Student: The target is a DUF3244 domain-containing protein from Bacteroides thetaiotaomicron: MYPLNLYYEGSTLFIHANIDLENIIIEVKDSFNKTIYLDLTSIQANNEHVFTLENISSGEYIIEIKSGENYIIGCFIL

The starting binder is an antibody Fv: VH: EVQLVESGGGLVQPGGSLRLSCAASGFTLNDYIMHWVRQAPGKGLEWVASIIVVYSRTYYADSVKGRFTISADTSKNTAYLQMNSLRAEDTAVYYCARAVDRGRYWVLDYWGQGTLVTVSS VL: DIQMTQSPSSLSASVGDRVTITCRASQSIYNHLAWYQQKPGKAPKLLIYSATSLESGVPSRFSGSRSGTDFTLTISSLQPEDFATYYCQQIDFDLTSTFGQGTKVEIK

The two are predicted to dock like this:
Amino acid sequence: MYPLNLYYEGSTLFIHANIDLENIIIEVKDSFNKTIYLDLTSIQANNEHVFTLENISSGEYIIEIKSGENYIIGCFIL
Amino acid sequence: EVQLVESGGGLVQPGGSLRLSCAASGFTLNDYIMHWVRQAPGKGLEWVASIIVVYSRTYYADSVKGRFTISADTSKNTAYLQMNSLRAEDTAVYYCARAVDRGRYWVLDYWGQGTLVTVSS
Amino acid sequence: DIQMTQSPSSLSASVGDRVTITCRASQSIYNHLAWYQQKPGKAPKLLIYSATSLESGVPSRFSGSRSGTDFTLTISSLQPEDFATYYCQQIDFDLTSTFGQGTKVEIK
């Protein structure tokens, strides 16, 4: 059972919360480990947090989501 | 009403230490990113350190790395700057500020009044 | 490492003048630039965010613009309360930050 589901379409990312997620860090890094997106937010259960990466080149990206002591790491390619 | 109040500044000799406090009211510190910014007498603003409070995730300017430590105590709703191995060039008014997201990047929307640190023999 | 070059360092102007202050970033920072006003003995106050957007409560005589890596703060008709020092700031997503050197606006 996962606390959230992550998916993307192009450069738009979708985070669906399966439980209440309080004070989560959402960070996207490029292939040089540079942070290109950072957000501190909360998501109520059954809601989505949606954001679009702008001014972004093609390549590999890492998304990290920290929730309390837990974290989720994803990789995606644009 | 959002307020930030710095304290703990004073006169200290080179090589000494001080701890600055930034007491927050009107918001929960744990939900925010906090910054310290300093201004030497007659000079411009210089970013010093930042903290993502809930995770104690910290960032420092090169000029202070290894000497300064930013921290927070969420039970007291207070951020801190521990300054060790102080030098004359650290003489400044130190401001704490709250960062908020304004359209995909962070800005400093509330600042404290500042506290003066003087490093002199 | 991003450097912000602000010009001029100071200027003298009269009430009613149009004042223009420039910041140049050493590399692309998109619209990730804020402008602050600081009066002597006071903390800085946010004027402009996202390069062009006016913060709530800031008079409409203040405006910001961007052309590539050049950013401009304009005061269309200078008022007595606008004599202050102005700073641009960039905050990177890794929370590192750089301020311009400041522009002091003085009474002519």

Which part of the target are we looking at?

Tutor: A surface of strands and adjoining loops. It mixes hydrophobic residues, including Ile25, Ile36, Tyr37, Leu38 and Leu40, with acidic Glu27, Asp39 and Glu54 and polar residues such as Asn23 and Thr52. Numbering runs sequentially along each chain, without an antibody scheme. Every structure and binding effect we discuss is a computed prediction, not a measurement.

Student: Each variant is compared with the template, the best design so far. What does heavy-chain R57G do in CDR-H2?

Tutor: The starting design cannot be placed reliably on the target, so none of its residues, Arg57 included, has contacts we can trust. With glycine, predicted affinity decreases. The placement stays uncertain and offers no explanation.

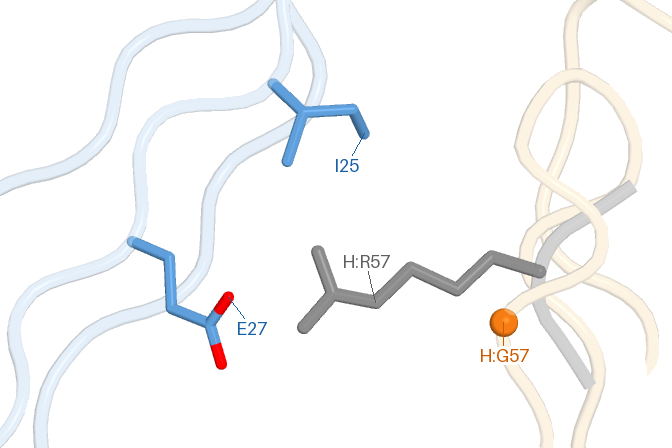
Heavy-chain R57G, with the old side chain in gray, the new residue in orange, and target Ile25 and Glu27 in blue. These views use one predicted model apiece and draw its polar contacts as dashes; only those that persist from model to model count as bonds in the text.

Student: And light-chain F93L, in CDR-L3?

Tutor: It is predicted to be damaging. Trading the aromatic ring for a branched aliphatic side chain leaves the binding mode unresolved.

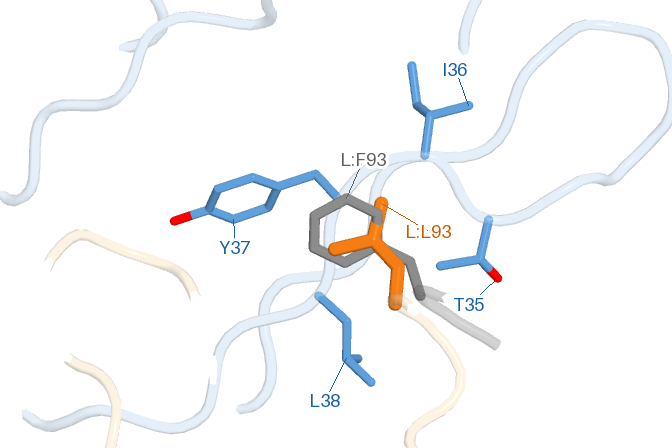
Light-chain F93L with target Thr35, Ile36, Tyr37 and Leu38.

Student: What about heavy-chain I33V and R104W together with light-chain L95S?

Tutor: Predicted affinity decreases. CDR-H1, CDR-H3 and CDR-L3 all change at once, and with no dependable structure, no single substitution can be blamed.

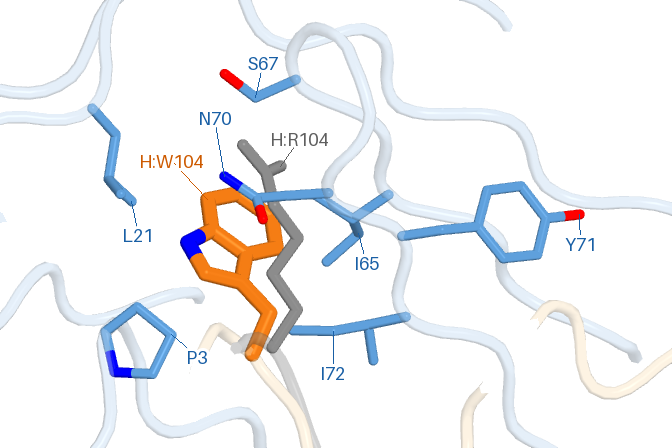
Heavy-chain R104W near target Ile65, Tyr71 and Ile72, with the old binder laid onto the new pose.

Student: Suppose heavy-chain D31E and Y32S, in CDR-H1, come with light-chain D94N?

Tutor: That lengthens one acid, removes a ring and neutralizes another acid. The set is predicted to be damaging, for reasons the uncertain model cannot show.

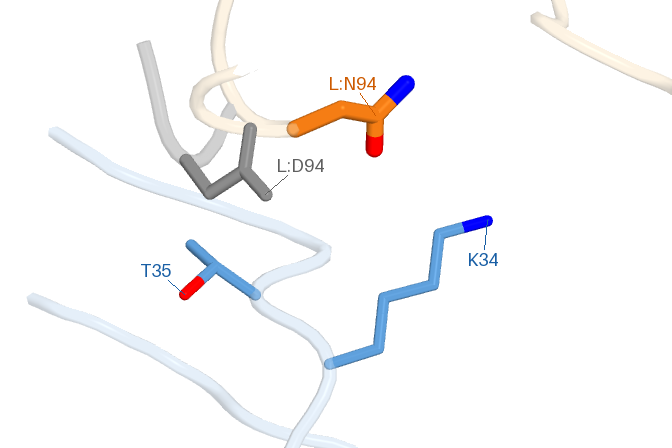
Light-chain D94N with target Lys34 and Thr35.

Student: How does heavy-chain D31I fare alone?

Tutor: Predicted affinity decreases. A hydrophobic side chain may suit this position poorly, though there are no reliable contacts to support that inference.

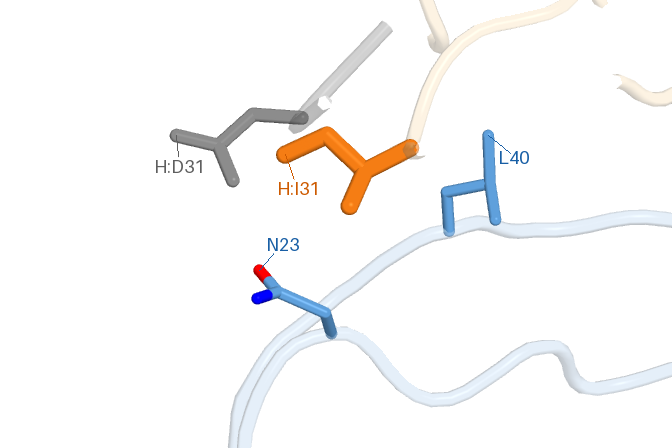
Heavy-chain D31I with target Asn23 and Leu40.

Student: And heavy-chain D31S?

Tutor: Small, polar serine is predicted to be tolerated, which hints that the charge is dispensable. It brings neither a gain nor a settled pose, so the template keeps Asp31.

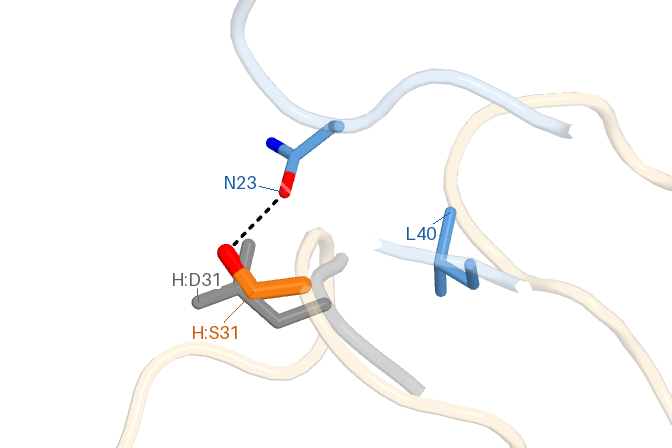
Heavy-chain D31S with target Asn23 and Leu40.

Student: What happens with heavy-chain Y55R, in CDR-H2?

Tutor: Replacing the ring with a flexible, positive side chain decreases predicted affinity. The model is too uncertain to say why.

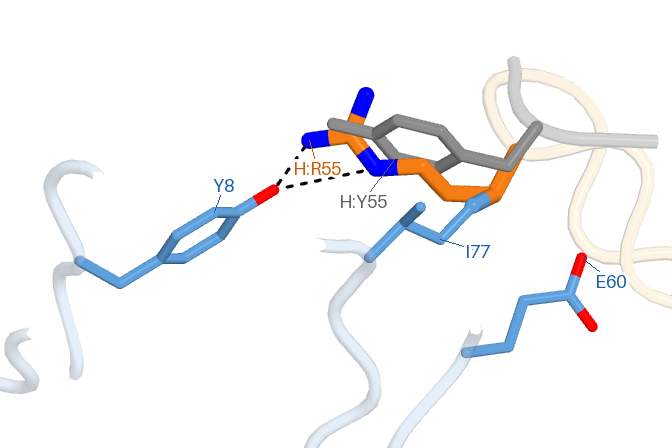
Heavy-chain Y55R near target Tyr8, Glu60 and Ile77, with the old binder laid onto the new pose.

Student: And next door, heavy-chain V54D?

Tutor: An acid in place of this small hydrophobic residue is predicted to be damaging, again without contacts to interpret.

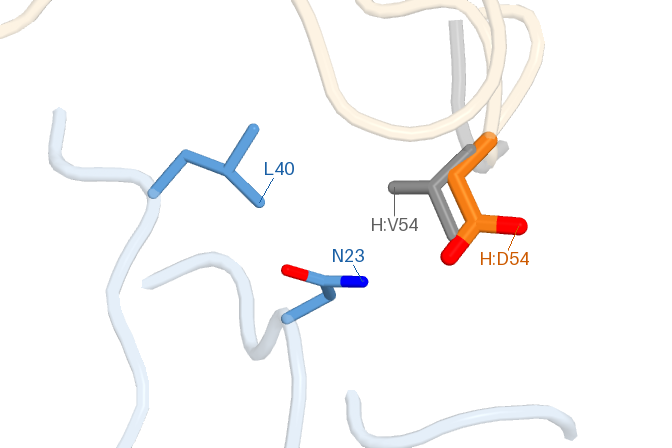
Heavy-chain V54D with target Asn23 and Leu40.

Student: What of heavy-chain R57E and A99G with light-chain F93Y?

Tutor: Predicted affinity is about the same, and the placement remains doubtful. The effects could be small or could cancel. The starting design is still the template.

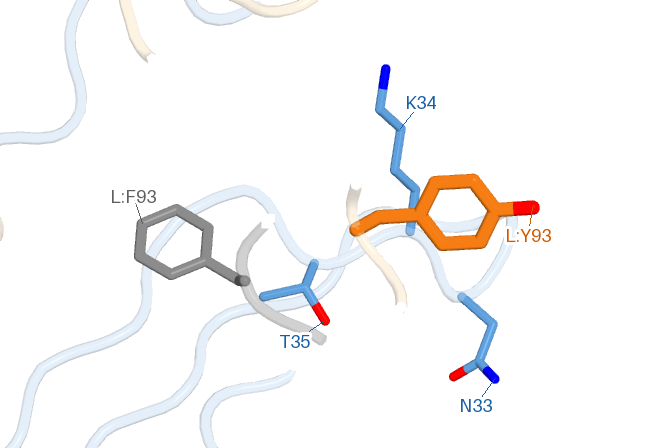
Light-chain F93Y near target Asn33, Lys34 and Thr35, with the old binder laid onto the new pose.

Student: What does light-chain F93V do?

Tutor: Phe93 has no contacts we can assign. With valine, predicted affinity increases, and this variant becomes the template. The antibody now takes a definite position, with Val93 resting against target Thr35, Ile36 and Tyr37. Since leucine is predicted to be damaging here, hydrophobicity alone seems insufficient. The shorter, beta-branched valine probably fits this stretch where longer side chains do not.

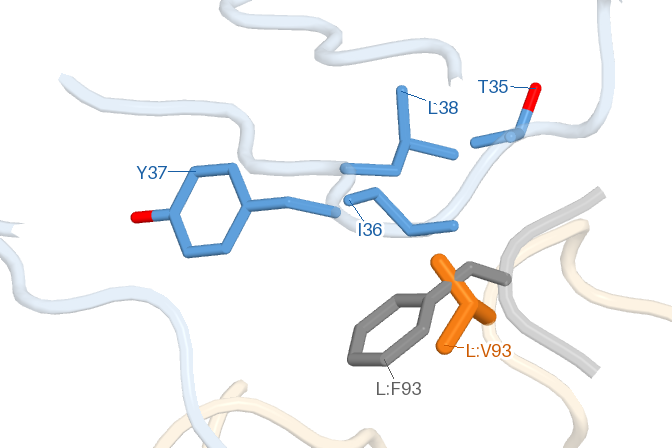
Light-chain F93V with target Thr35, Ile36, Tyr37 and Leu38.

Student: How about heavy-chain Y59N, in CDR-H2?

Tutor: Tyr59 only grazes target Leu38. The substitution is predicted to be advantageous and is carried forward. Asn59 makes no lasting contact with the target, so the contacts do not explain the gain.

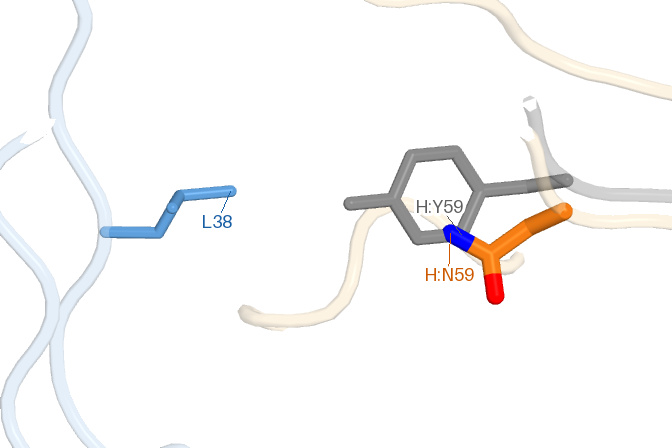
Heavy-chain Y59N with target Leu38.

Student: And heavy-chain R57N?

Tutor: In this template, Arg57 forms a salt bridge with target Glu27. Predicted affinity decreases sharply. Asn57 finds no stable partner on the target, presumably because it lacks both the reach and the positive charge to pair with that acid.

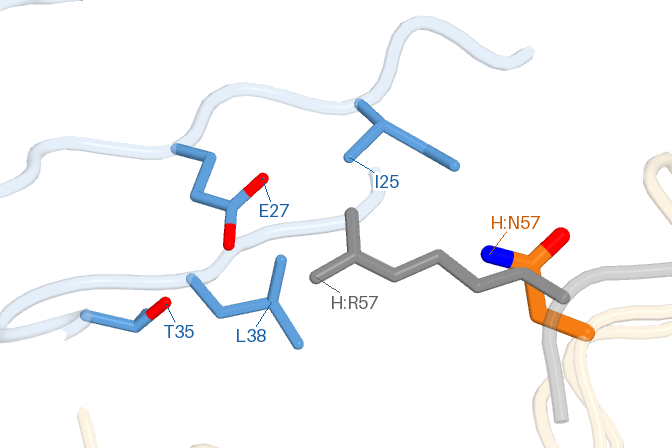
Heavy-chain R57N with target Ile25, Glu27, Thr35 and Leu38.

Student: What if heavy-chain R57K and Y105Q are combined with light-chain L95Y?

Tutor: Heavy-chain Arg57 pairs with target Glu27, heavy-chain Tyr105 hydrogen-bonds to target Glu54, and light-chain Leu95 lies against target Leu38. The combination is predicted to be severely damaging, and the antibody loses its defined position. Lysine may not reproduce arginine's geometry, or tyrosine may crowd target Leu38, but this variant cannot separate the causes.

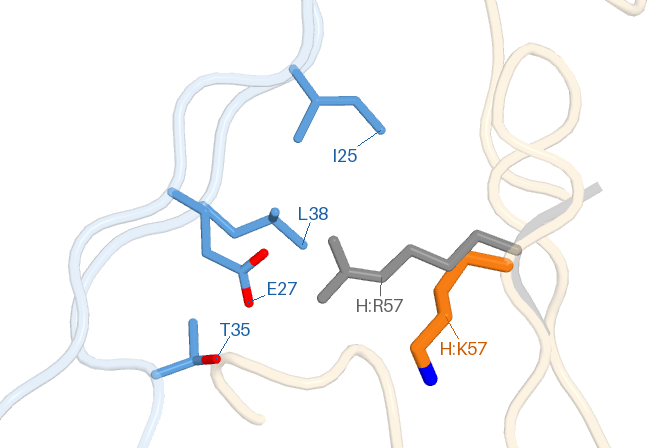
Heavy-chain R57K near target Ile25, Glu27, Thr35 and Leu38, with the variant laid onto the earlier design's pose.

Student: What does heavy-chain D31S do on the current template?

Tutor: Asp31 hydrogen-bonds to target Asn23. Predicted affinity is essentially unchanged, and the template stays. Ser31 bonds to the same residue, suggesting that a hydroxyl serves as well as a carboxylate here.

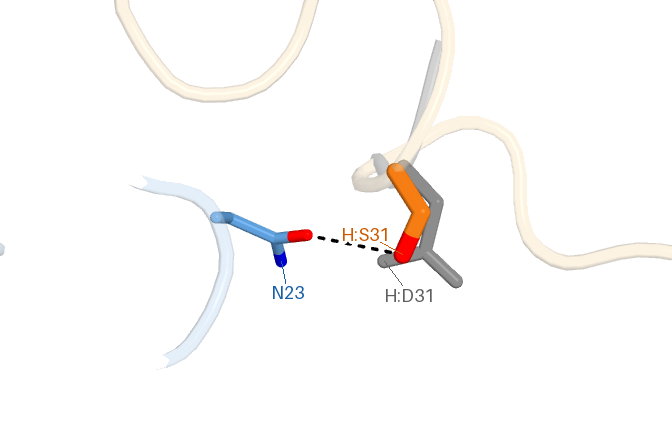
Heavy-chain D31S with target Asn23.

Student: And heavy-chain Y105L, in CDR-H3?

Tutor: Tyr105 has that hydrogen bond to target Glu54. Leucine is predicted to be tolerated, though it is not adopted. Leu105 has no persistent target contact, while heavy-chain Trp106 gains contact with target Leu40. Either the hydrogen bond matters little or the new packing may offset its loss.

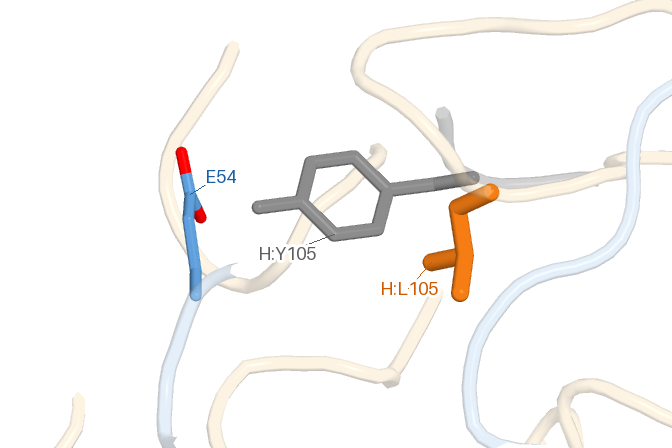
Heavy-chain Y105L with target Glu54.

Student: What about heavy-chain D31S, D101N and R104N together?

Tutor: Asp31 bonds to target Asn23. In CDR-H3, Asp101 sits close to target Asp39, another negative charge, and Arg104 just brushes target Tyr37, Thr52 and Glu54. Predicted affinity increases, and all three substitutions enter the template.

Ser31 keeps the bond to target Asn23, Asn101 hydrogen-bonds to target Asp39, and Asn104 bonds to the backbone of target Thr52. Asparagine is about the size of aspartate but is neutral and can donate hydrogen bonds, so D101N plausibly turns repulsion into attraction. Because D31S alone changes little, the gain probably comes from CDR-H3, although neither substitution there is tested by itself.

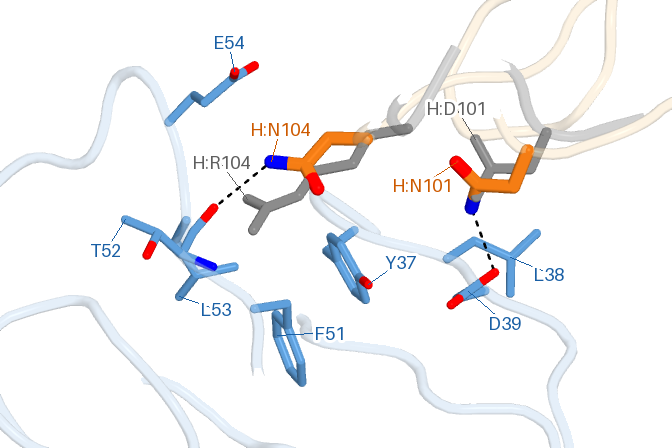
Heavy-chain R104N and D101N with target Tyr37, Asp39, Thr52 and Glu54.

Student: Which design comes out best overall?

Tutor: That variant, carrying light-chain F93V and heavy-chain D31S, Y59N, D101N and R104N. Its predicted affinity is far higher than that of the starting design, and its interface is modelled with confidence.

Its sequence is: VH: EVQLVESGGGLVQPGGSLRLSCAASGFTLNSYIMHWVRQAPGKGLEWVASIIVVYSRTNYADSVKGRFTISADTSKNTAYLQMNSLRAEDTAVYYCARAVNRGNYWVLDYWGQGTLVTVSS VL: DIQMTQSPSSLSASVGDRVTITCRASQSIYNHLAWYQQKPGKAPKLLIYSATSLESGVPSRFSGSRSGTDFTLTISSLQPEDFATYYCQQIDVDLTSTFGQGTKVEIK

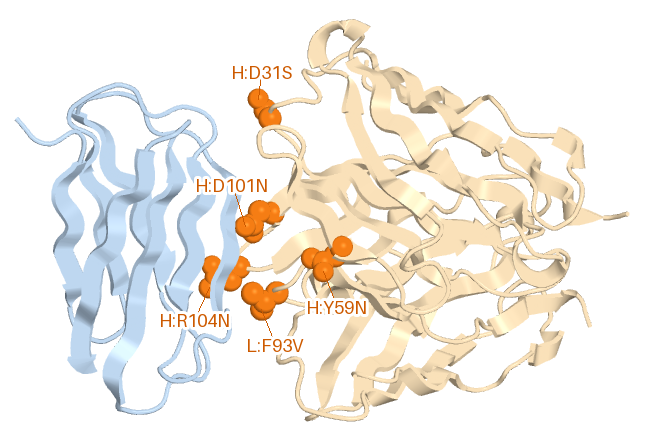
The whole final complex, with the target in pale blue, the binder in pale orange, and side chains that differ from the start as orange spheres.

Student: So what does this target want from a binder?

Tutor: In the light chain, the predictions favor compact hydrophobic side chains in CDR-L3: Val93 against target Thr35 to Tyr37, and Leu95 against target Leu38. Light-chain Tyr30 also meets target Asn55, and light-chain His32 hydrogen-bonds to target Glu54, though neither is varied.

In the heavy chain, they favor the long, positive Arg57 opposite target Glu27, beside a hydrophobic and aromatic CDR-H2. There, Ile52 covers target Ile25 and Leu40, and Val54 touches target Asn23. Heavy-chain Tyr55 leans on target Ile25 while bonding to the target backbone at Asn23, Lys66 and Gly68.

In CDR-H3, they favor neutral hydrogen-bonding residues at 101 and 104, with Trp106 bonding to the backbone of target Leu38. Heavy-chain position 31 takes a small polar residue, 59 does better with asparagine than tyrosine, and 105 accepts tyrosine or leucine.

The predictions argue against leucine or phenylalanine at light-chain 93. In the heavy chain, they disfavor isoleucine at 31, aspartate at 54, arginine at 55, a short neutral residue at 57 and, probably, an acid at 101 facing target Asp39.